How does an antibody grip a surface that offers mostly small or polar side chains? The target here is an HMA domain-containing protein from the FCB group. Its site combines serines, cysteines, histidines and glutamates across helices and loops, with little exposed hydrocarbon, so a binder must cover it while still giving polar groups suitable partners. All structures and binding outcomes here come from a model; none is measured.

Target sequence: MSRHTETFTIEGMSCSHCVHAVRQALAGIEGVDVESVEIGSATVHYDDARASRDALVAAIEEEGYRVSNGA

Starting antibody Fv: VH: QVQLQESGPGLVKPSETLSLTCTVSGGSISNDDLSWIRQPPGKGLEWIGYIYQGRYTGYNPSLKSRVTISVDTAKNQFSLNLNSVTAADTAVYYCARDGEVELKNGLTFDGMDVWGQGTPVTVSS VL: DIVMTQSPLSLPVTPGEPASMSCRSSQSHVSSSSNRYLDWYLQKPGQSPQLLIYLVSNRFSGVSDRFSGSGSGTNFTLKISRVEAEDVGVYYCMQSDRGLYTFGPGTKVDIK

Modelled complex:
């Protein structure tokens, strides 16, 4: 069981509601602790036994944004 | 308590630029989500655009080609410029702030929770 | 573009009785999956709009518990459990979607 810290670079965020949509989408994933969400980025802590990077990326992109940093 | 007040000329000639300013008191605009909204006589509300964190803007697509929203952080003001006005731009113009609130599941928005008094603008020859 | 409609456009009410009005958004190809920003605003005669309900169902601070909001998908409702004379005005719903804000046309509430 490992705890990870990831900072995502996110394109398409320009509004306050955009920031809160991404924060809520990430916070809704079990095992994810959202440290921060700002225009263009999100930083999270997660347990790889409970969440995956691919699931986090999918949650952000389902809100209509694009994660641009591949790893 | 945050308060907003619109100011600017009440009469603008057709084809000219409408320029309005909103003064924010009781808070700082550097981190706020601030909007302009208008209401033509006897009609409903129409959102014009926002400025967020003093730099990120979004505009109503029907107005986007004519609208600019900007800030002056030193004066704690944000402004609306609407180019090439016609009689259809006659309205009461409001500024508003979209506020933040903490709920059980985290920080979110509580909508446009502070509004200015509104300033009437007439576009007439 | 989102189109918002409200029904009825005119709502005569009797003080002491309940009232209900609705707001419907058009389908959008761009939506927040977990956060439908749907607000309700009241504009009393001669005043600026004031926030009543945010995020579909949350009352803004200081708003009477006589007001309640509900809904999901594209259909939303504002209810007043007991109408008072001070509730007269125009009620607007507003939806935000990825930084675009759209007001409905309003429901005008008047005393019969």
């Amino acid at each position: 069981m490992s705890r990870h810290t990831e900072t995502f670079t996110i394109e398409g965020m320009s509004c306050s509601h955009c920031v809160h949509a991404v924060r809520q989408a990430l916070a809704g994933i079990e095992g994810v602790d959202v440290e921060s969400v700002e225009i263009g980025s999100a930083t999270v802590h997660y347990d790889d036994a409970r969440a995956s990077r691919d699931a986090l990326v999918a949650a952000i992109e389902e809100e209509g944004y694009r994660v641009s940093n591949g790893a | 308590q945050v308060q907003l007040q619109e100011s600017g000329p009440g009469l603008v000639k057709p084809s000219e630029t409408l320029s309005l300013t909103c003064t924010v008191s009781g808070g700082s605009i550097s981190n706020d989500d601030l909007s302009w909204i208008r209401q033509p006589p006897g009609k409903g509300l129409e959102w014009i655009g926002y400025i967020y964190q003093g730099r990120y803007t979004g505009y109503n697509p029907s107005l986007k080609s004519r609208v600019t929203i900007s800030v002056d952080t030193a004066k704690n003001q944000f402004s609306l410029n609407l180019n090439s006005v016609t009689a259809a731009d006659t309205a009461v113009y409001y500024c508003a702030r979209d506020g933040e609130v903490e709920l059980k599941n985290g920080l979110t928005f509580d909508g446009m929770d502070v509004w200015g008094q509104g300033t009437p603008v007439t576009v007439s020859s | 573009d989102i189109v918002m409609t409200q029904s009825p456009l005119s709502l005569p009410v009797t003080p002491g009785e309940p009232a209900s009005m609705s707001c419907r958004s058009s389908q959008s190809h761009v939506s927040s999956s977990s956060n439908r920003y749907l607000d309700w605003y009241l504009q009393k005669p001669g005043q600026s709009p004031q926030l009543l309900i945010y995020l579909v169902s949350n009352r803004f601070s200081g708003v009477s518990d006589r007001f309640s909001g509900s809904g999901s998908g594209t259909n939303f409702t504002l209810k007043i459990s007991r109408v008072e004379a001070e509730d007269v005005g125009v009620y607007y719903c507003m939806q935000s979607d990825r930084g675009l804000y759209t007001f409905g046309p309003g429901t005008k509430v008047d005393i019969k």

Numbering runs sequentially along each chain. Each mutant is compared with the baseline, the best design so far.

What happens with heavy-chain Y52D? This CDR-H2 tyrosine packs against the target's Cys15, Ser16 and Ile39.

Prediction: Computed binding goes down sharply, and no reliable pose emerges. A short, charged aspartate probably cannot replace a broad ring on this partly nonpolar patch.

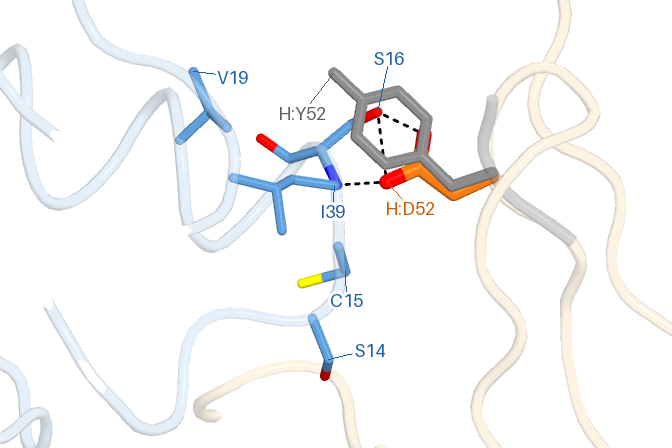
Heavy-chain Y52D near target Cys15, Ser16 and Ile39, with the old side chain gray, the new one orange and target residues blue. The close-ups each come from a single predicted structure, whose polar contacts are dashed; the text counts only contacts that most of the models share.

What does light-chain S34Q do? This CDR-L1 serine only grazes the target's Ala21, Gln24 and Glu63.

Prediction: Predicted binding is essentially unchanged. Glutamine hydrogen-bonds to the side chain and backbone of Glu63, but these bonds may merely replace ones made with water.

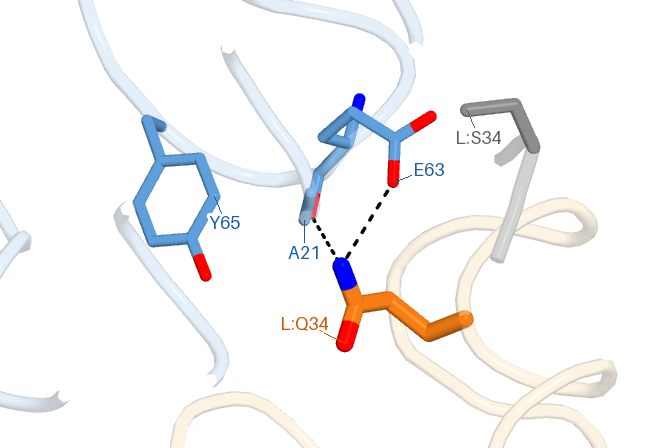
Light-chain S34Q near target Ala21, Glu63 and Tyr65.

How does heavy-chain F109S + light-chain S32G fare? Phe109 in CDR-H3 rests on the target's Ser16, His17 and His20, while Ser32 in CDR-L1 brushes Glu63.

Prediction: The calculation shows no clear preference. Ser109 only skims His20 and Gln24, and Gly32 skims Glu62. Heavy-chain Glu100 and Leu107 gain packing on His20 and Gln24 respectively, and heavy-chain Asp33 bonds to the Ser16 backbone, perhaps compensating for the lost ring.

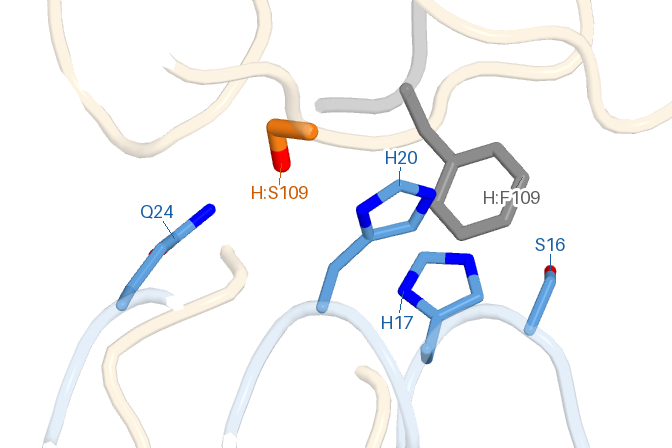
Heavy-chain F109S near target Ser16, His17, His20 and Gln24.

What about light-chain S31K? This CDR-L1 serine makes glancing contact with the target's Glu62 and Glu63.

Prediction: Predicted affinity stays about level. Lysine remains just as loosely engaged, suggesting that a nearby opposite charge offers little without a close pairing.

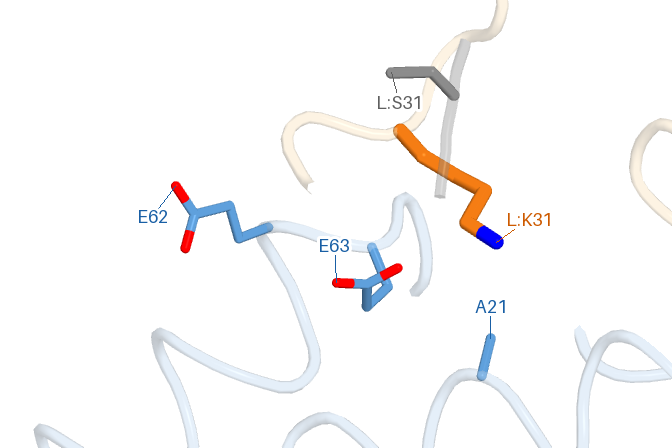
Light-chain S31K near target Ala21, Glu62 and Glu63.

What follows from heavy-chain Y52H + N105I? Tyr52 covers the target's Cys15, Ser16 and Ile39; Asn105 in CDR-H3 has no lasting target contact.

Prediction: Predicted binding is reduced, and the model cannot place the mutant with confidence. The smaller, more polar histidine ring may cover the patch poorly, though Ile105 could also be responsible.

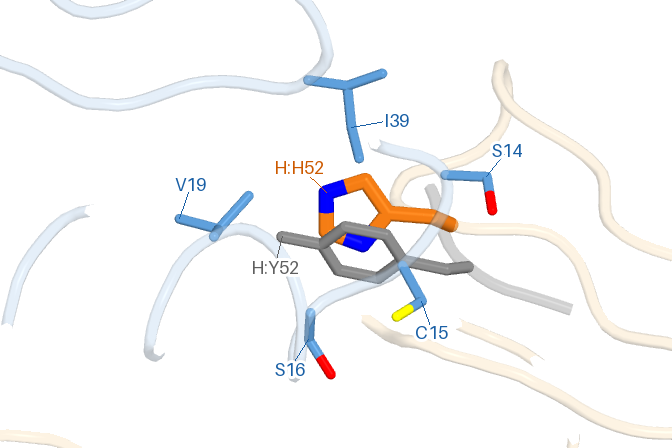
Heavy-chain Y52H near target Cys15, Ser16 and Ile39.

Where does heavy-chain I29V + D98E lead? Ile29 in CDR-H1 makes no steady contact, while Asp98 in CDR-H3 hydrogen-bonds to the target's His17.

Prediction: Computed binding hardly moves. Val29 stays out of contact, and Glu98 keeps the hydrogen bond while also packing on His17. Either length of acidic side chain seems able to serve this histidine.

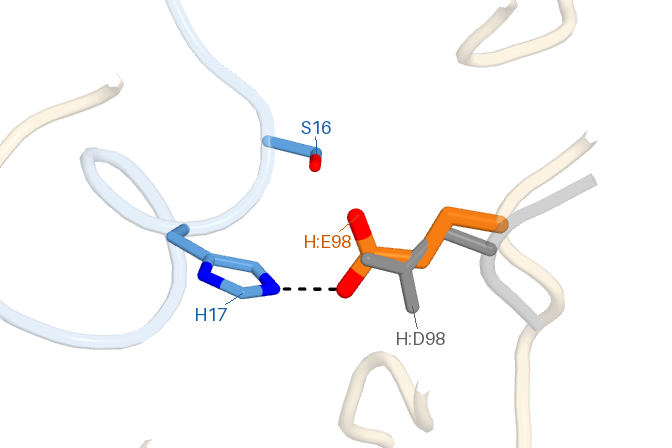
Heavy-chain D98E near target Ser16 and His17.

What do we expect of light-chain R98K + Y101F, both in CDR-L3? Arg98 lightly touches the target's Cys15, Cys18, Glu63, Gly64 and Tyr65, and Tyr101 packs on His17.

Prediction: The pair is neither favored nor disfavored by the calculation. Lys98 packs on Gly64 and Phe101 on His17. Keeping the positive charge and the ring plausibly preserves what these positions supply.

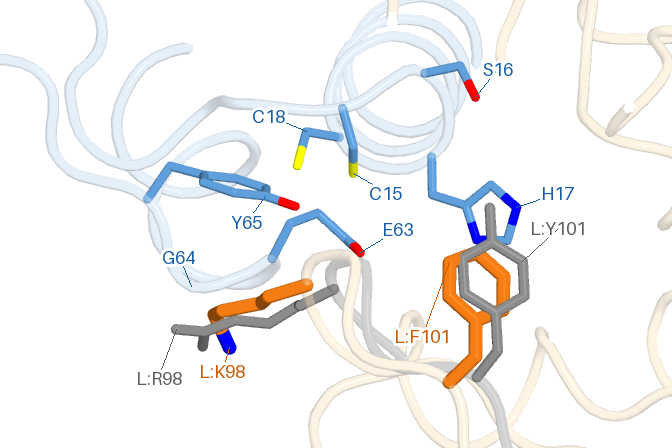
Light-chain R98K + Y101F near target His17, Glu63, Gly64 and Tyr65.

How does the model treat heavy-chain T108S? This CDR-H3 threonine just reaches the target's His20.

Prediction: Predicted affinity is about the same. Serine grazes His20 and Gln24, heavy-chain Glu100 gains packing on His20, and light-chain Tyr101 bonds to His17. The threonine methyl apparently contributes little here.

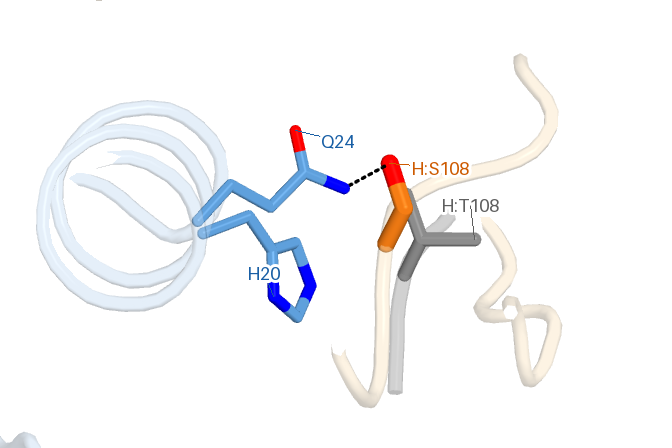
Heavy-chain T108S near target His20 and Gln24.

What comes of light-chain S34G + R98H? Ser34 skims the target's Ala21, Gln24 and Glu63; Arg98 skims Cys15, Cys18 and the stretch from Glu63 to Tyr65.

Prediction: Computed binding goes down, with no dependable pose. Glycine may loosen CDR-L1, or histidine may lack the reach and charge of arginine and lysine. This mutant cannot separate the two explanations.

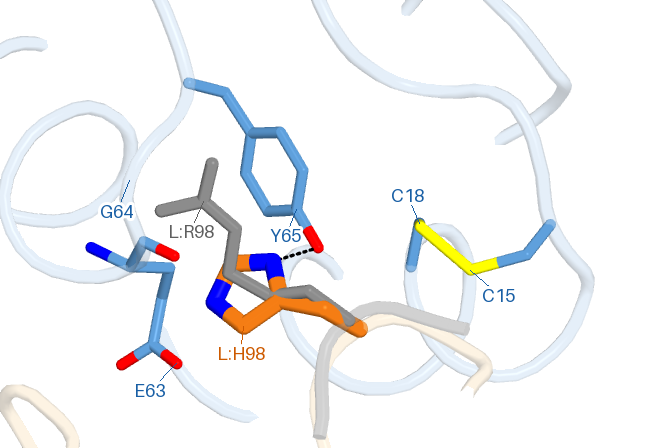
Light-chain R98H near target Cys15, Cys18, Glu63, Gly64 and Tyr65.

What happens with heavy-chain F109Q + light-chain S96I? Phe109 lies against the target's Ser16, His17 and His20. Ser96 in CDR-L3 both packs on His17 and hydrogen-bonds to it.

Prediction: Predicted affinity increases, and this mutant becomes the baseline. Gln109 still packs on both histidines and adds a hydrogen bond to Ser16. Ile96 gives up the serine's bond but packs on His17, while the backbone of heavy-chain Asn105 bonds to Gln24. An amide may suit the polar helix, and isoleucine may cover the histidine ring well, but neither substitution can be credited alone.

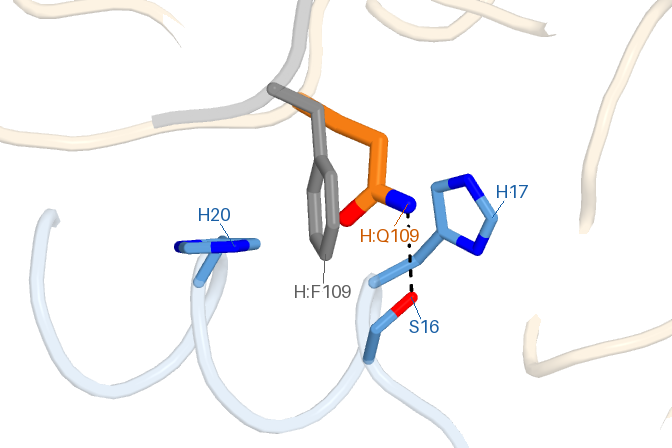
Heavy-chain F109Q near target Ser16, His17 and His20.

What does heavy-chain Y52L do? Tyr52 still sits on the target's Cys15, Ser16 and Ile39.

Prediction: The substitution is strongly disfavored by the calculation, and the pose is uncertain. Hydrophobicity alone seems insufficient, perhaps because branched leucine lacks the ring's flat face.

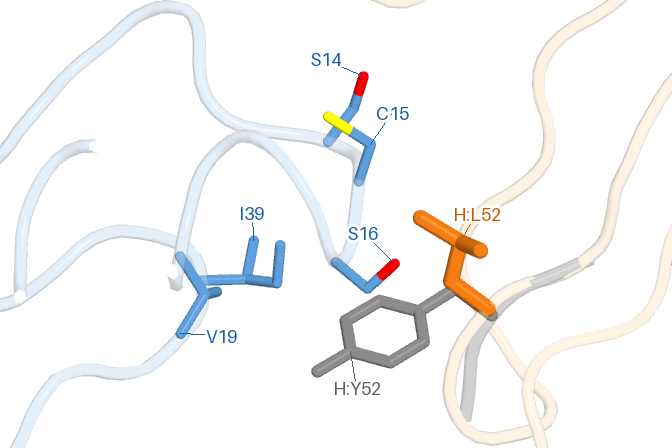
Heavy-chain Y52L near target Cys15, Ser16 and Ile39.

How does heavy-chain Y52F + light-chain Y101E compare? Tyr52 packs on the same target patch, and Tyr101 on His17.

Prediction: Predicted binding is effectively unchanged. Phe52 keeps the contacts with Cys15, Ser16 and Ile39. Glu101 only brushes His17, while heavy-chain Gln109 gains packing on Ser16 and a bond to the His17 backbone. Position 52 thus appears to need its six-membered ring more than its hydroxyl, whereas the ring at 101 looks dispensable in this setting.

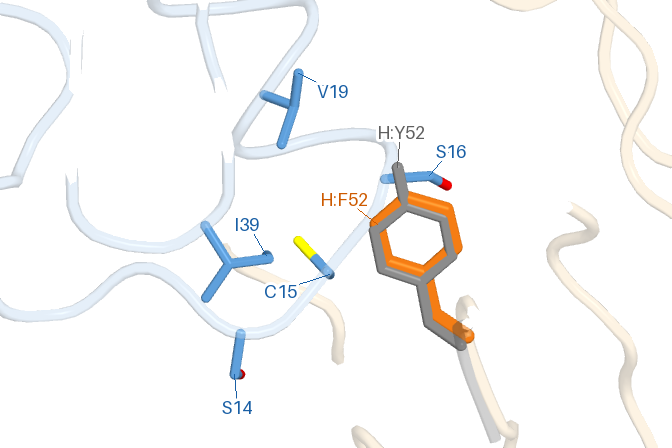
Heavy-chain Y52F near target Cys15, Ser16 and Ile39.

What about heavy-chain N31T + light-chain S31G? Asn31 in CDR-H1 has no persistent contact, and Ser31 grazes the target's Glu63.

Prediction: Computed binding goes up, and both substitutions join the baseline. Thr31 remains out of contact, but Gly31 makes a backbone-to-backbone hydrogen bond with Glu62. The backbone of light-chain Ser32 bonds to Glu63, and light-chain Asn35 packs on Ala21 and bonds to its backbone. Glycine may let CDR-L1 settle closer, although an indirect effect of Thr31 cannot be excluded.

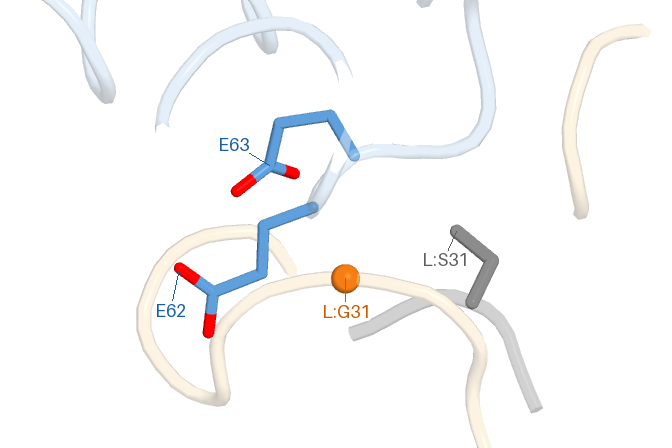
Light-chain S31G near target Glu62 and Glu63.

What follows from heavy-chain D33Q? This CDR-H1 aspartate packs against the target's Ser16 and hydrogen-bonds to it.

Prediction: Predicted binding is improved, and Gln33 is carried forward. It packs on Cys15 as well as Ser16, and bonds to both the side chain and backbone of Ser16. A longer, neutral amide probably fits this uncharged spot with a smaller cost for shedding water. CDR-H3 also rearranges: Leu107 packs on Gln24 and Ala27, and Thr108 bonds to His20, while the hydrogen bonds from Glu100, Asn105 and Leu107 disappear.

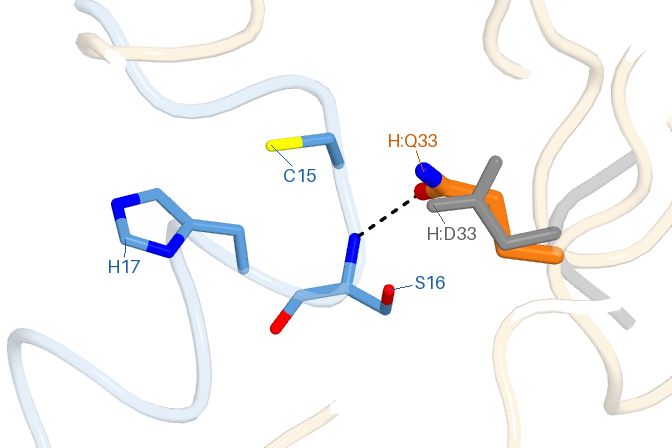
Heavy-chain D33Q near target Cys15, Ser16 and His17.

How does heavy-chain Y56A fare? In the baseline, this CDR-H2 tyrosine packs on the target's Ile39.

Prediction: Predicted affinity decreases steeply. Alanine scarcely reaches Ser14 and Ile39. Heavy-chain Leu107 loses its packing on Gln24 and Ala27, and Thr108 its bond to His20, although the light chain gains contacts with His17, Ala21 and Glu63. The tyrosine likely covers Ile39 and helps hold the heavy chain in position.

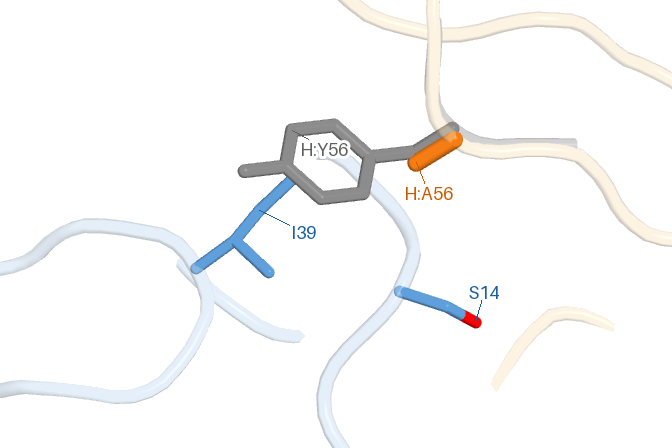
Heavy-chain Y56A near target Ser14 and Ile39.

What do we expect of heavy-chain Y52L + Y56L? Both tyrosines rest on the target's Ile39, with Tyr52 also covering Cys15 and Ser16.

Prediction: Computed binding goes down heavily, and the pose shifts. Both leucines reach Ile39 and Leu52 retains Cys15, but neither Leu52 nor heavy-chain Gln33 packs on Ser16. Heavy-chain Leu107 leaves Gln24 and Ala27, while Thr108 packs on His20. Shape again seems important, but Y52L alone is already strongly disfavored, so the effect of Leu56 remains unknown.

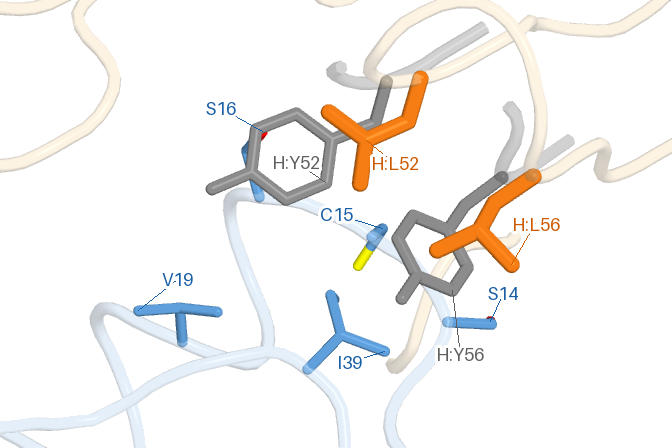
Heavy-chain Y52L + Y56L near target Cys15, Ser16 and Ile39.

What does light-chain R98D do? Arg98 now packs on the target's Gly64 and Tyr65.

Prediction: Predicted affinity decreases. Aspartate leaves those residues and only brushes Gly12. Heavy-chain Glu100 and Leu107 bond to His20 again, while Leu107 loses Gln24 and Ala27 and Thr108 loses its bond. The short acid probably lacks the necessary reach and may be repelled by nearby Glu63.

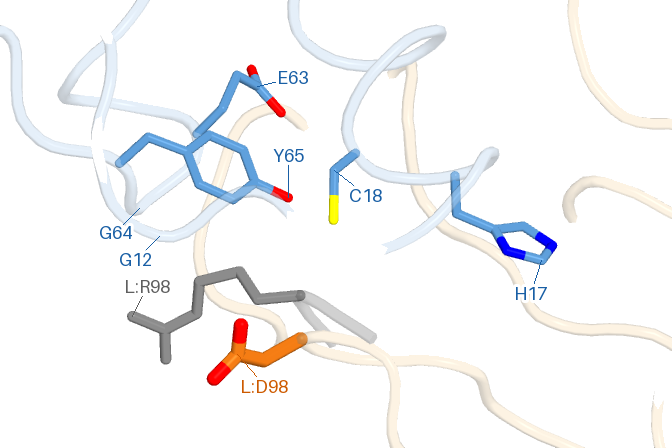
Light-chain R98D near target Gly12, Glu63, Gly64 and Tyr65.

The best design overall carries heavy-chain N31T + D33Q + F109Q and light-chain S31G + S96I. Its predicted binding is far better than that of the starting antibody, with moderate confidence in the modelled interface.

Final sequence: VH: QVQLQESGPGLVKPSETLSLTCTVSGGSISTDQLSWIRQPPGKGLEWIGYIYQGRYTGYNPSLKSRVTISVDTAKNQFSLNLNSVTAADTAVYYCARDGEVELKNGLTQDGMDVWGQGTPVTVSS VL: DIVMTQSPLSLPVTPGEPASMSCRSSQSHVGSSSNRYLDWYLQKPGQSPQLLIYLVSNRFSGVSDRFSGSGSGTNFTLKISRVEAEDVGVYYCMQIDRGLYTFGPGTKVDIK

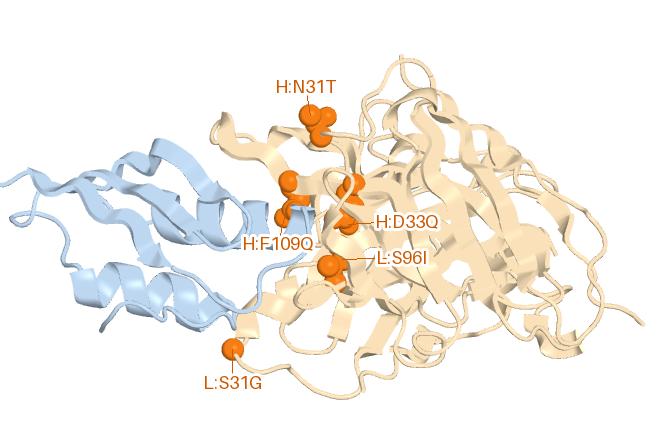
The whole final complex, with the target pale blue, the binder pale orange and side chains that differ from the start as orange spheres.

So what does this target want? Over its Cys15, Ser16 and Ile39, the predictions favor tyrosine or phenylalanine at heavy-chain 52, tyrosine at heavy-chain 56, and glutamine over aspartate at heavy-chain 33. Heavy-chain Tyr50, never varied, hydrogen-bonds to Ser14 and packs on Cys15.

Around the target's His17 and His20, they favor a mix of packing and polar partners. Heavy-chain Gln109 and light-chain Ile96 are favored as a pair, although Gln109 is not among the final model's main contacts. There, heavy-chain Asp110 bonds to Ser16 and the His17 backbone, Thr108 bonds to His20, and Leu107 covers Gln24 and Ala27.

At the acidic edge, light-chain Ser33, Arg36 and Tyr37 engage the target's Glu63, with Arg36 forming a salt bridge. The predictions favor glycine at light-chain 31, tested only alongside heavy-chain Thr31, and a long, positive side chain at light-chain 98 beside the target's Gly64 and Tyr65. They argue against aspartate or leucine at heavy-chain 52, alanine at heavy-chain 56 and aspartate at light-chain 98, and against assuming that an extra hydrogen bond or nearby charge will raise computed binding.